Interviewer: An exposed strand edge offers backbone hydrogen bonds, but this one lies among greasy helix faces and charged side chains. How does a small protein satisfy all of them? The target is an OmpA-like domain-containing protein from Gammaproteobacteria.

Target sequence: MDSLSLFDVGKWQLKAGSTRVLINALVGIKGRPGWLIIVAGHTDDTGNETANQLLSLKRAQSVRDWMRDTGEIPESCFAVQGYGETRPLKPNDTEEGRAANRRVEISLVPQVSACRLPGKNAVSPDVSDTLMQ

Starting minibinder, 69 residues: QEEDYDFLTIIIFDENAIAFLIYHKKEKTFTIRVFREKDGKVKTYDAKYPTDNKEEALEFALKLEEKLQ

A model of the two together, with the target as the first chain:
């Protein structure tokens, strides 16, 4: 049993051993503040397709929640998707391929207005204010 | 000045490896980093792959990741 996997089989809670991998991803995300963060979950083709769709969504949500909380990133910066087994990176006919398909993909899109800090955006753009134009 | 980053893709594999793919629009080139931690050591492989096809860059990144196993 590999203690280094992100998730136990059929589970979506991040294992304690996933922290180092997730921190490395978070560093990349924090280097691009304000970008839209699309988190997409994927599975291999074992099990039921509808169940895998849900599992992949829950895994993506777990990663989003961890990034949100640990990185102090507003939830509005995230979009979460679960694709189940429908988007393989490699064929599912070998264990190596199935292992590669079990993944979370994070896409950062450089959209200037992609996200804002909720409630903390009280930085008034009119702090000098007053210009009633 | 220019956007070094049209986008960044990070693939976090369940088996404790990461691929970073950064597309540089002006150069039509991906910068790719693959990283794996094993036995307390971090191993990385960095490359540039001239293409504007993300799927092609992903295939190359997967080959790099296999080398780190």
């Amino acid at each position: 049993m590999d203690s280094l996997s992100l998730f136990d089989v059929g589970k979506w809670q991040l294992k304690a051993g996933s922290t180092r991998v997730l921190i490395n991803a978070l560093v990349g995300i924090k280097g691009r503040p304000g970008w839209l963060i699309i988190v997409a979950g994927h599975t291999d083709d074992t099990g039921n397709e509808t169940a895998n769709q849900l599992l992949s969504l829950k895994r993506a949500q777990s990663v989003r929640d961890w990034m949100r909380d640990t990185g102090e990133i507003p939830e509005s910066c995230f979009a979460v998707q679960g694709y189940g087994e429908t988007r393989p990176l490699k064929p599912n006919d070998t264990e190596e391929g199935r292992a590669a398909n079990r993944r979370v993909e994070i896409s950062l899109v450089p959209q200037v207005s992609a996200c804002r800090l909720p409630g903390k955006n009280a930085v008034s753009p009119d702090v000098s204010d007053t210009l009633m134009q | 000045q220019e956007e070094d980053y049209d986008f960044l893709t990070i693939i976090i594999f369940d088996e404790n490896a990461i691929a970073f793919l950064i597309y540089h629009k002006k150069e039509k080139t991906f910068t790719i980093r693959v990283f794996r931690e094993k036995d307390g050591k971090v191993k990385t492989y960095d490359a540039k792959y001239p293409t504007d096809n993300k799927e092609e860059a992903l295939e190359f990144a997967l080959k790099l990741e296999e080398k780190l196993q």

Designer: The binder lays its first strand along that edge, pairing with target V104, I106 and L108. Every structure and outcome here is computed, and none is measured. Each step is compared with the template, the best design so far.

Interviewer: Does L8M+I22L bind more tightly or more loosely?

Designer: Neither; predicted binding is about the same, so the template stays. Methionine rests on target G28, R32 and L108 as leucine does, and binder position 22 only grazes target R32 either way.

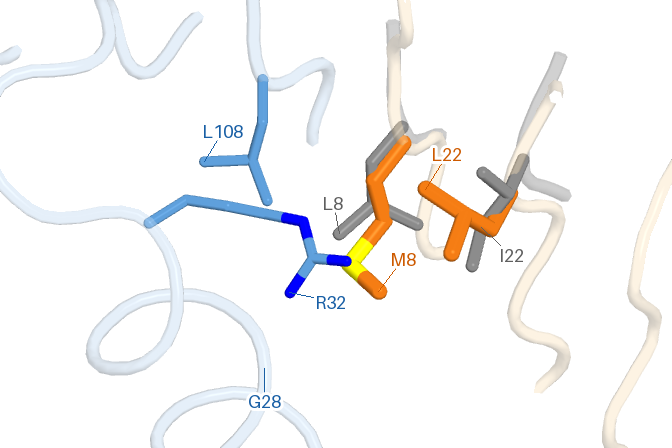
L8M+I22L near target G28, R32 and L108, with old side chains gray, new ones orange and target residues blue. In every panel, a dashed line is a polar contact in that particular model; a bond that most other predictions lack is treated as absent in the text.

Interviewer: Is Y5R+I10R+E15L+N16R a gain or a loss?

Designer: A large predicted loss, with no reliable bound arrangement. In the template, binder I10 lies against target A25. Arginine may suit that nonpolar spot poorly, but the substitutions cannot be separated.

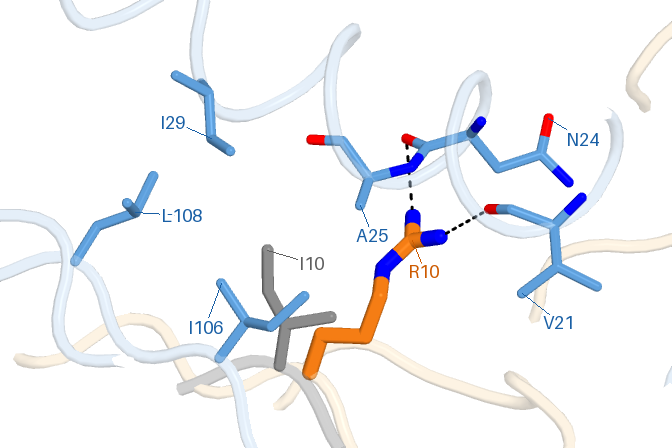
I10R near target V21, A25, I29 and I106.

Interviewer: If I introduce N16G+L58I, does binding go down?

Designer: No, it is predicted to rise, and this becomes the template. On the binder's helix, I58 settles against target L89, which leucine only brushed. G16 gives up most of the contact with target V21. Better hydrophobic packing or a freer backbone could be responsible.

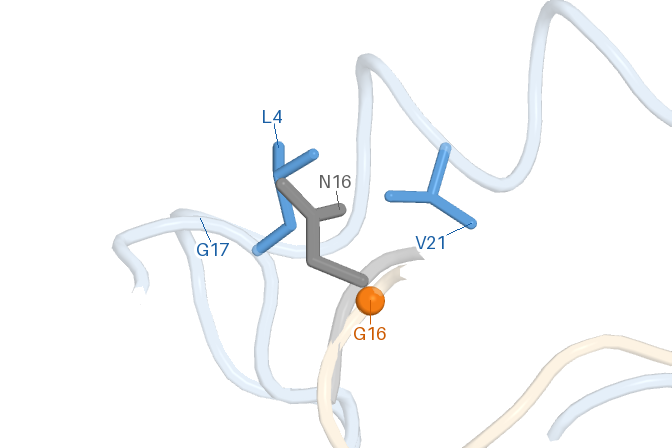
N16G near target L4, G17 and V21.

Interviewer: Is I12V+L62I enhancing, neutral or detrimental?

Designer: Detrimental in the model. In the binder's first strand, the shorter V12 keeps target L6 but trades A25 for L22, perhaps filling the space less well. Binder position 62 still meets target L89 and K90.

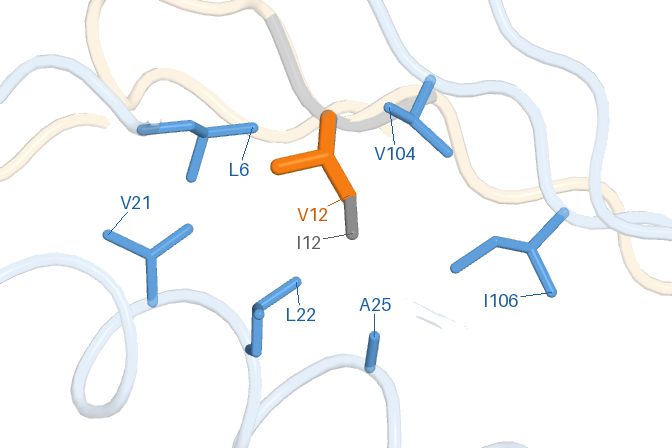
I12V among target L6, L22, A25 and V104.

Interviewer: Does L8F+F35Y+R36A+K38R improve affinity?

Designer: No, predicted affinity drops. Binder F8 keeps leucine's partners, and Y35, in the third strand, adds a hydrogen bond to target N24. Only faint contacts from binder positions 36 and 38 to target D2 disappear, so the contacts leave the drop unexplained.

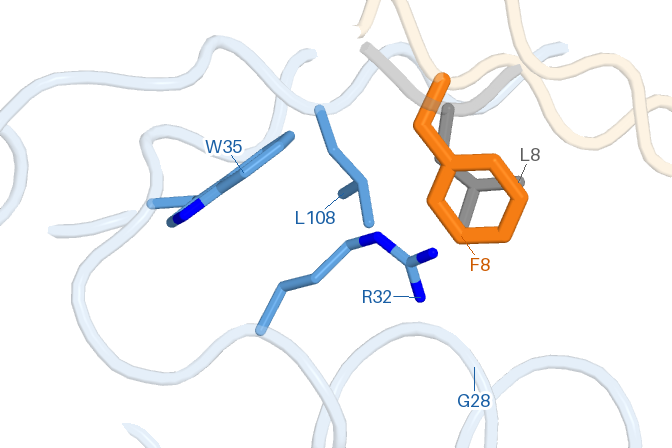
L8F beside target G28, R32, W35 and L108.

Interviewer: Is binding lower or higher after F13L+D14Y+K54E+L62K?

Designer: Much lower, by prediction. In the loop after the first strand, Y14 presses against the target but loses aspartate's hydrogen bonds to target L6 and R102. Binder L13 withdraws from target A100 and R103, and binder K62 leaves target L89 and K90. Several supports go at once.

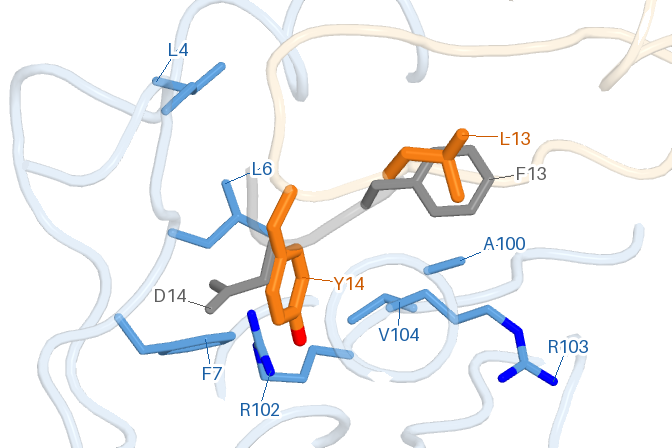
D14Y and F13L near target L6, F7, A100, R102 and R103.

Interviewer: Does Y5K+E15D tighten or loosen binding?

Designer: The model has it tighter, and both substitutions join the template. Binder K5 reaches target P110, where tyrosine had no lasting contact. The shorter D15 gives up a salt bridge to target R102 but also escapes the like charge of target E95. Either substitution might supply the gain.

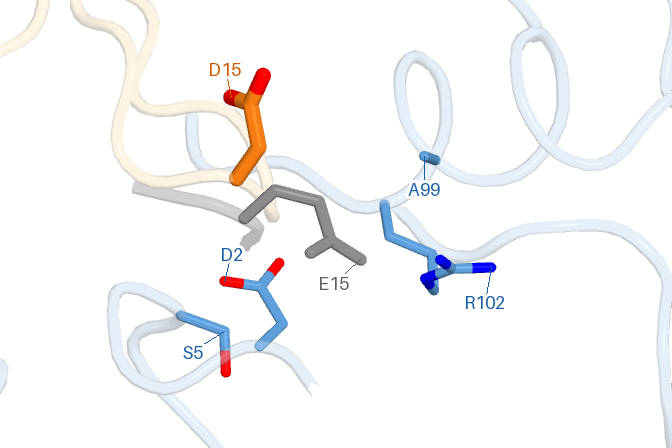
E15D near target D2, S5, A99 and R102.

Interviewer: Gain or loss for D14E+D15E?

Designer: Seemingly a loss, as computed. Binder E14 keeps the salt bridge with target R102 and adds another with target R59, while binder E15 makes only glancing contacts. The contacts do not explain the loss, though longer side chains may fit this loop less well.

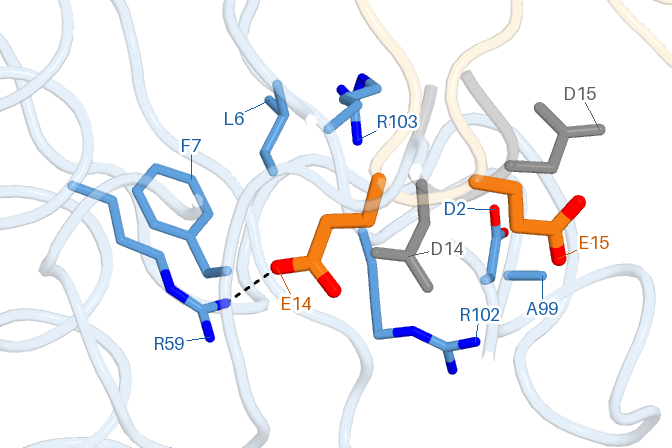
D14E+D15E near target L6, R59, A99 and R102.

Interviewer: Does binding go down with D15Y+E65Y?

Designer: Yes, predicted binding falls steeply. Binder Y15 lies on target A99, and binder position 65 stays clear of the target. No lost contact accounts for it; the cost could lie in the binder's own shape.

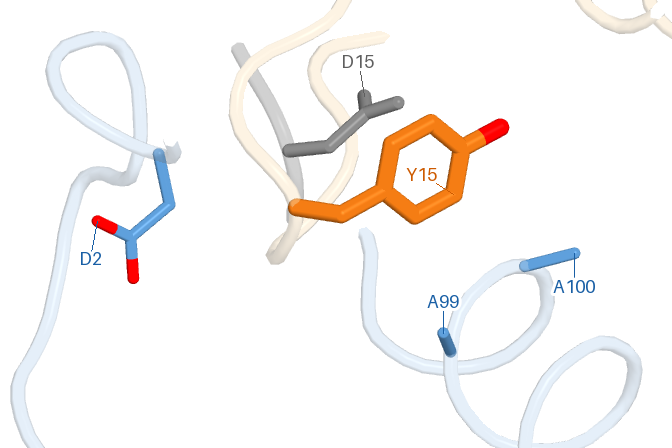
D15Y near target D2, A99 and A100.

Interviewer: How would you classify F7W+I10Y+I11D+D14T?

Designer: Strongly detrimental in the prediction, which finds no convincing complex. Template residues I10, I11 and D14 all lie along the pairing edge. Aspartate at 11 would bring a like charge toward target E105, and tyrosine at 10 might crowd target A25, but neither is isolated.

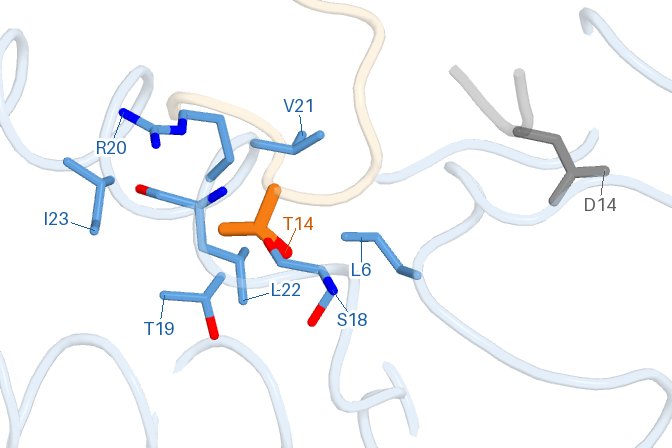
D14T, with the variant overlaid on the earlier design's pose, near target L6, R20, V21 and L22.

Interviewer: Does affinity improve with D14R+E37K?

Designer: No, computed affinity drops sharply. Binder R14 replaces a salt bridge to target R102 with a positive charge near both R102 and R59. Binder K37 likewise sits near target R20. Repulsion is a plausible cause at both sites.

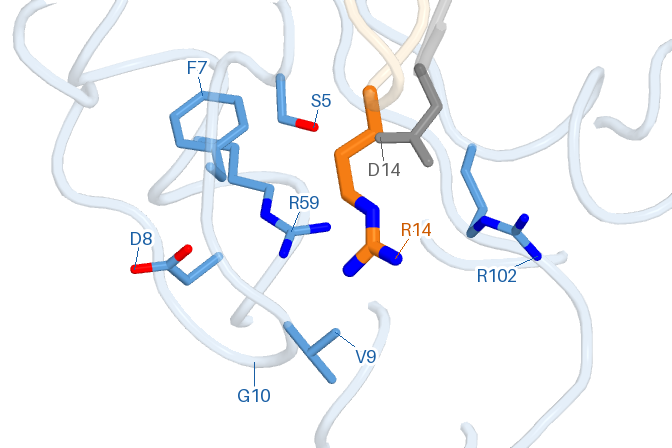
D14R near target S5, V9, R59 and R102.

Interviewer: Lower or higher after K5N+L8V+I10T+E66H?

Designer: Far lower in the model. Binder V8 and T10 preserve the strand pairing but offer less hydrophobic surface. Binder H66 loses the salt bridge to target K90, and binder N5 loosens from target P110. These costs may add up.

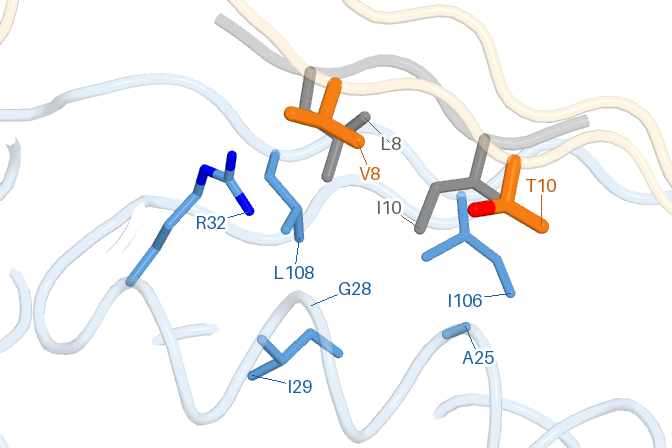
L8V and I10T near target A25, R32, I106 and L108.

Interviewer: Tighter or looser with D14N+R36V?

Designer: Looser, by prediction. Binder N14 exchanges the salt bridge with target R102 for hydrogen bonds to the backbone of target L6 and F7. Binder I18 loses target N24, and position 36 has no stable contact before or after. The cause is unclear.

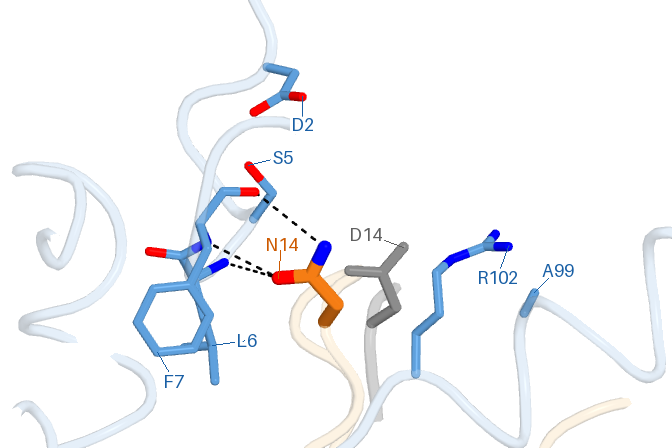
D14N near target S5, L6, F7 and R102.

Interviewer: Is D6L+F7P+D14N+F35E a gain or a loss?

Designer: A predicted gain, and all four enter the template. The backbones of binder E3 and L6 now hydrogen-bond to target R32, perhaps because proline reshapes that loop. Binder E35 hydrogen-bonds to target N24, where phenylalanine simply rested. Binder N14 makes the same bonds as in the previous step, so its presence alone does not decide the outcome.

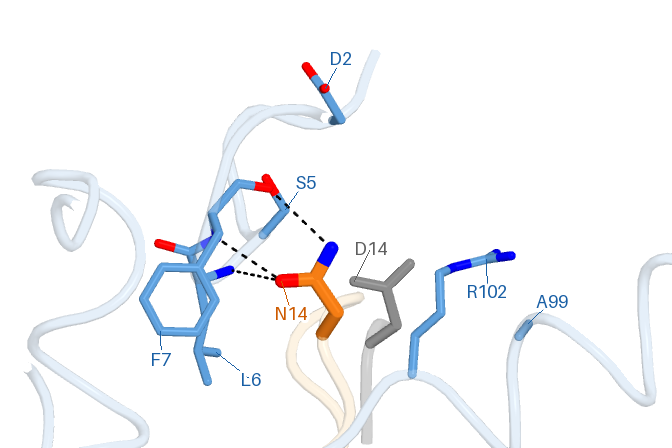
D14N near target L6, F7, A99 and R102.

Interviewer: If I introduce P7R+L8D+E37F+L62F, does binding go down?

Designer: Yes, the predicted fall is large. Binder D8 gains a salt bridge with target R32 but stops packing against it and G28, and the binder loop's hydrogen bonds to R32 vanish. Binder F37 loses the salt bridge to target R20. Binder F62 leaves target L89, and binder E66 parts from target K90. The new ion pair apparently cannot compensate.

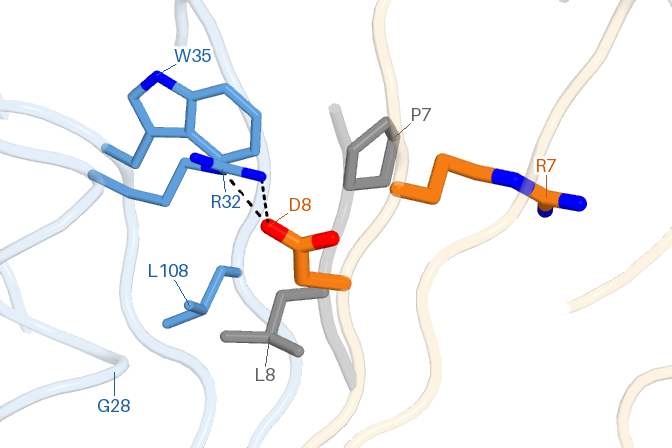
L8D and P7R near target G28, R32, W35 and L108.

Interviewer: Enhancing, neutral or detrimental for Q1S+L62I?

Designer: Neutral, as modelled, so neither is kept. Binder position 1 stays off the target, and I62 covers target L89, K90 and A100 as leucine does. That points to I12V in the earlier I12V+L62I loss, although the template has since changed.

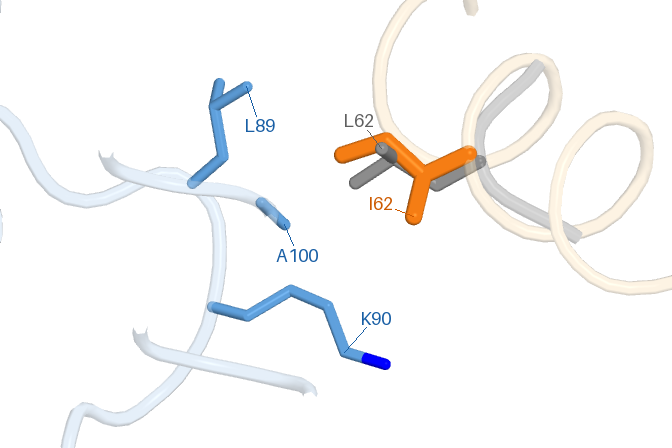
L62I against target L89, K90 and A100.

Interviewer: Does I10A+N14S improve affinity?

Designer: No, predicted affinity drops greatly. Binder A10 still pairs with target I106 but no longer reaches A25. Binder S14 bonds to target S5 and A99 in place of L6 and F7. Lost packing and rearranged loop bonds may both matter.

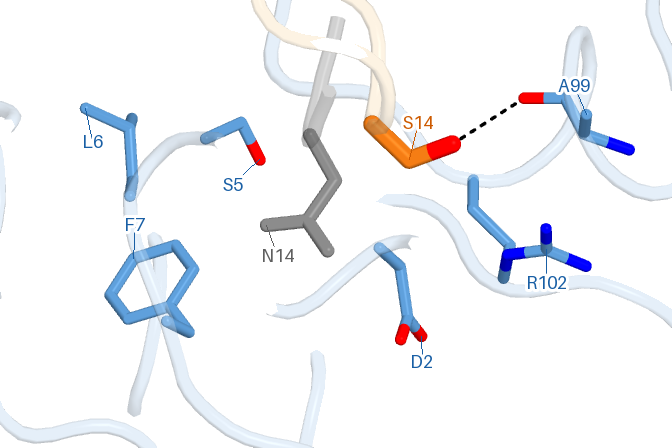
N14S near target S5, L6, F7, A99 and R102.

Interviewer: Is binding lower or higher after E2N+I11V?

Designer: Essentially the same in the prediction, and the template stands. Binder V11 lies across target R103 and E105 just as isoleucine does, suggesting the extra carbon matters little. Binder position 2 remains free of the target.

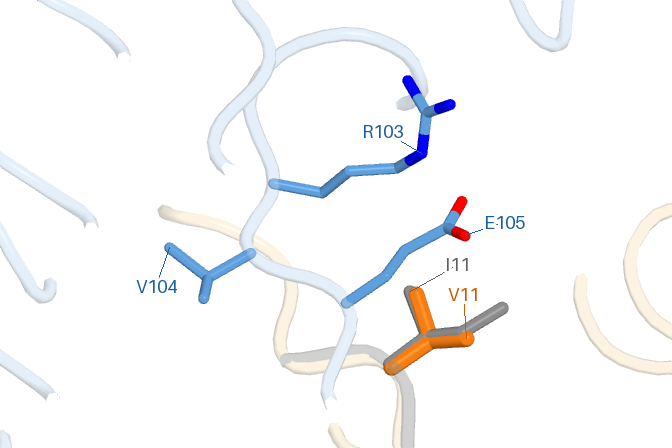
I11V beside target R103, V104 and E105.

Interviewer: Which design is best overall?

Designer: The one carrying Y5K+D6L+F7P+D14N+E15D+N16G+F35E+L58I. It is predicted to bind far better than the start, with a confidently modelled interface.

Final sequence: QEEDKLPLTIIIFNDGAIAFLIYHKKEKTFTIRVEREKDGKVKTYDAKYPTDNKEEAIEFALKLEEKLQ

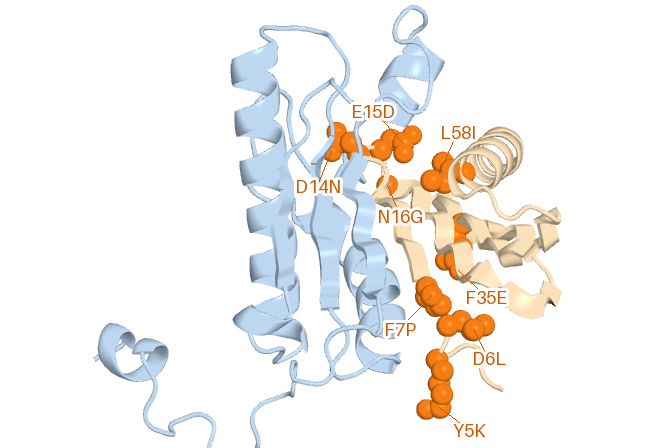
The final complex, with the target pale blue, the binder pale orange and side chains that differ from the start as orange spheres.

Interviewer: What does this target want from a binder?

Designer: The predictions favor a hydrophobic strand whose positions 8, 10 and 12 pair with target L108, I106 and V104. They favor leucine or methionine at binder position 8, isoleucine at 10 and 12, and isoleucine or valine at 11. Binder F13 rests on target A100, and the following loop does best with compact residues: asparagine or aspartate at 14, aspartate at 15 and glycine at 16.

Around that strand, binder I18 and F20 cover the target helix at V21, N24 and A25, while the opening loop offers its backbone to target R32. Isoleucine at binder position 58 and leucine or isoleucine at 62 cover target L89. Binder glutamates at 35, 37 and 66 meet target N24, R20 and K90.

Most substitutions come in groups, so the warnings are inferences. The predictions argue against shrinking or charging the strand's hydrophobic side chains, putting bulky residues at binder positions 14 and 15, and placing positive charge near target R20, R59 or R102.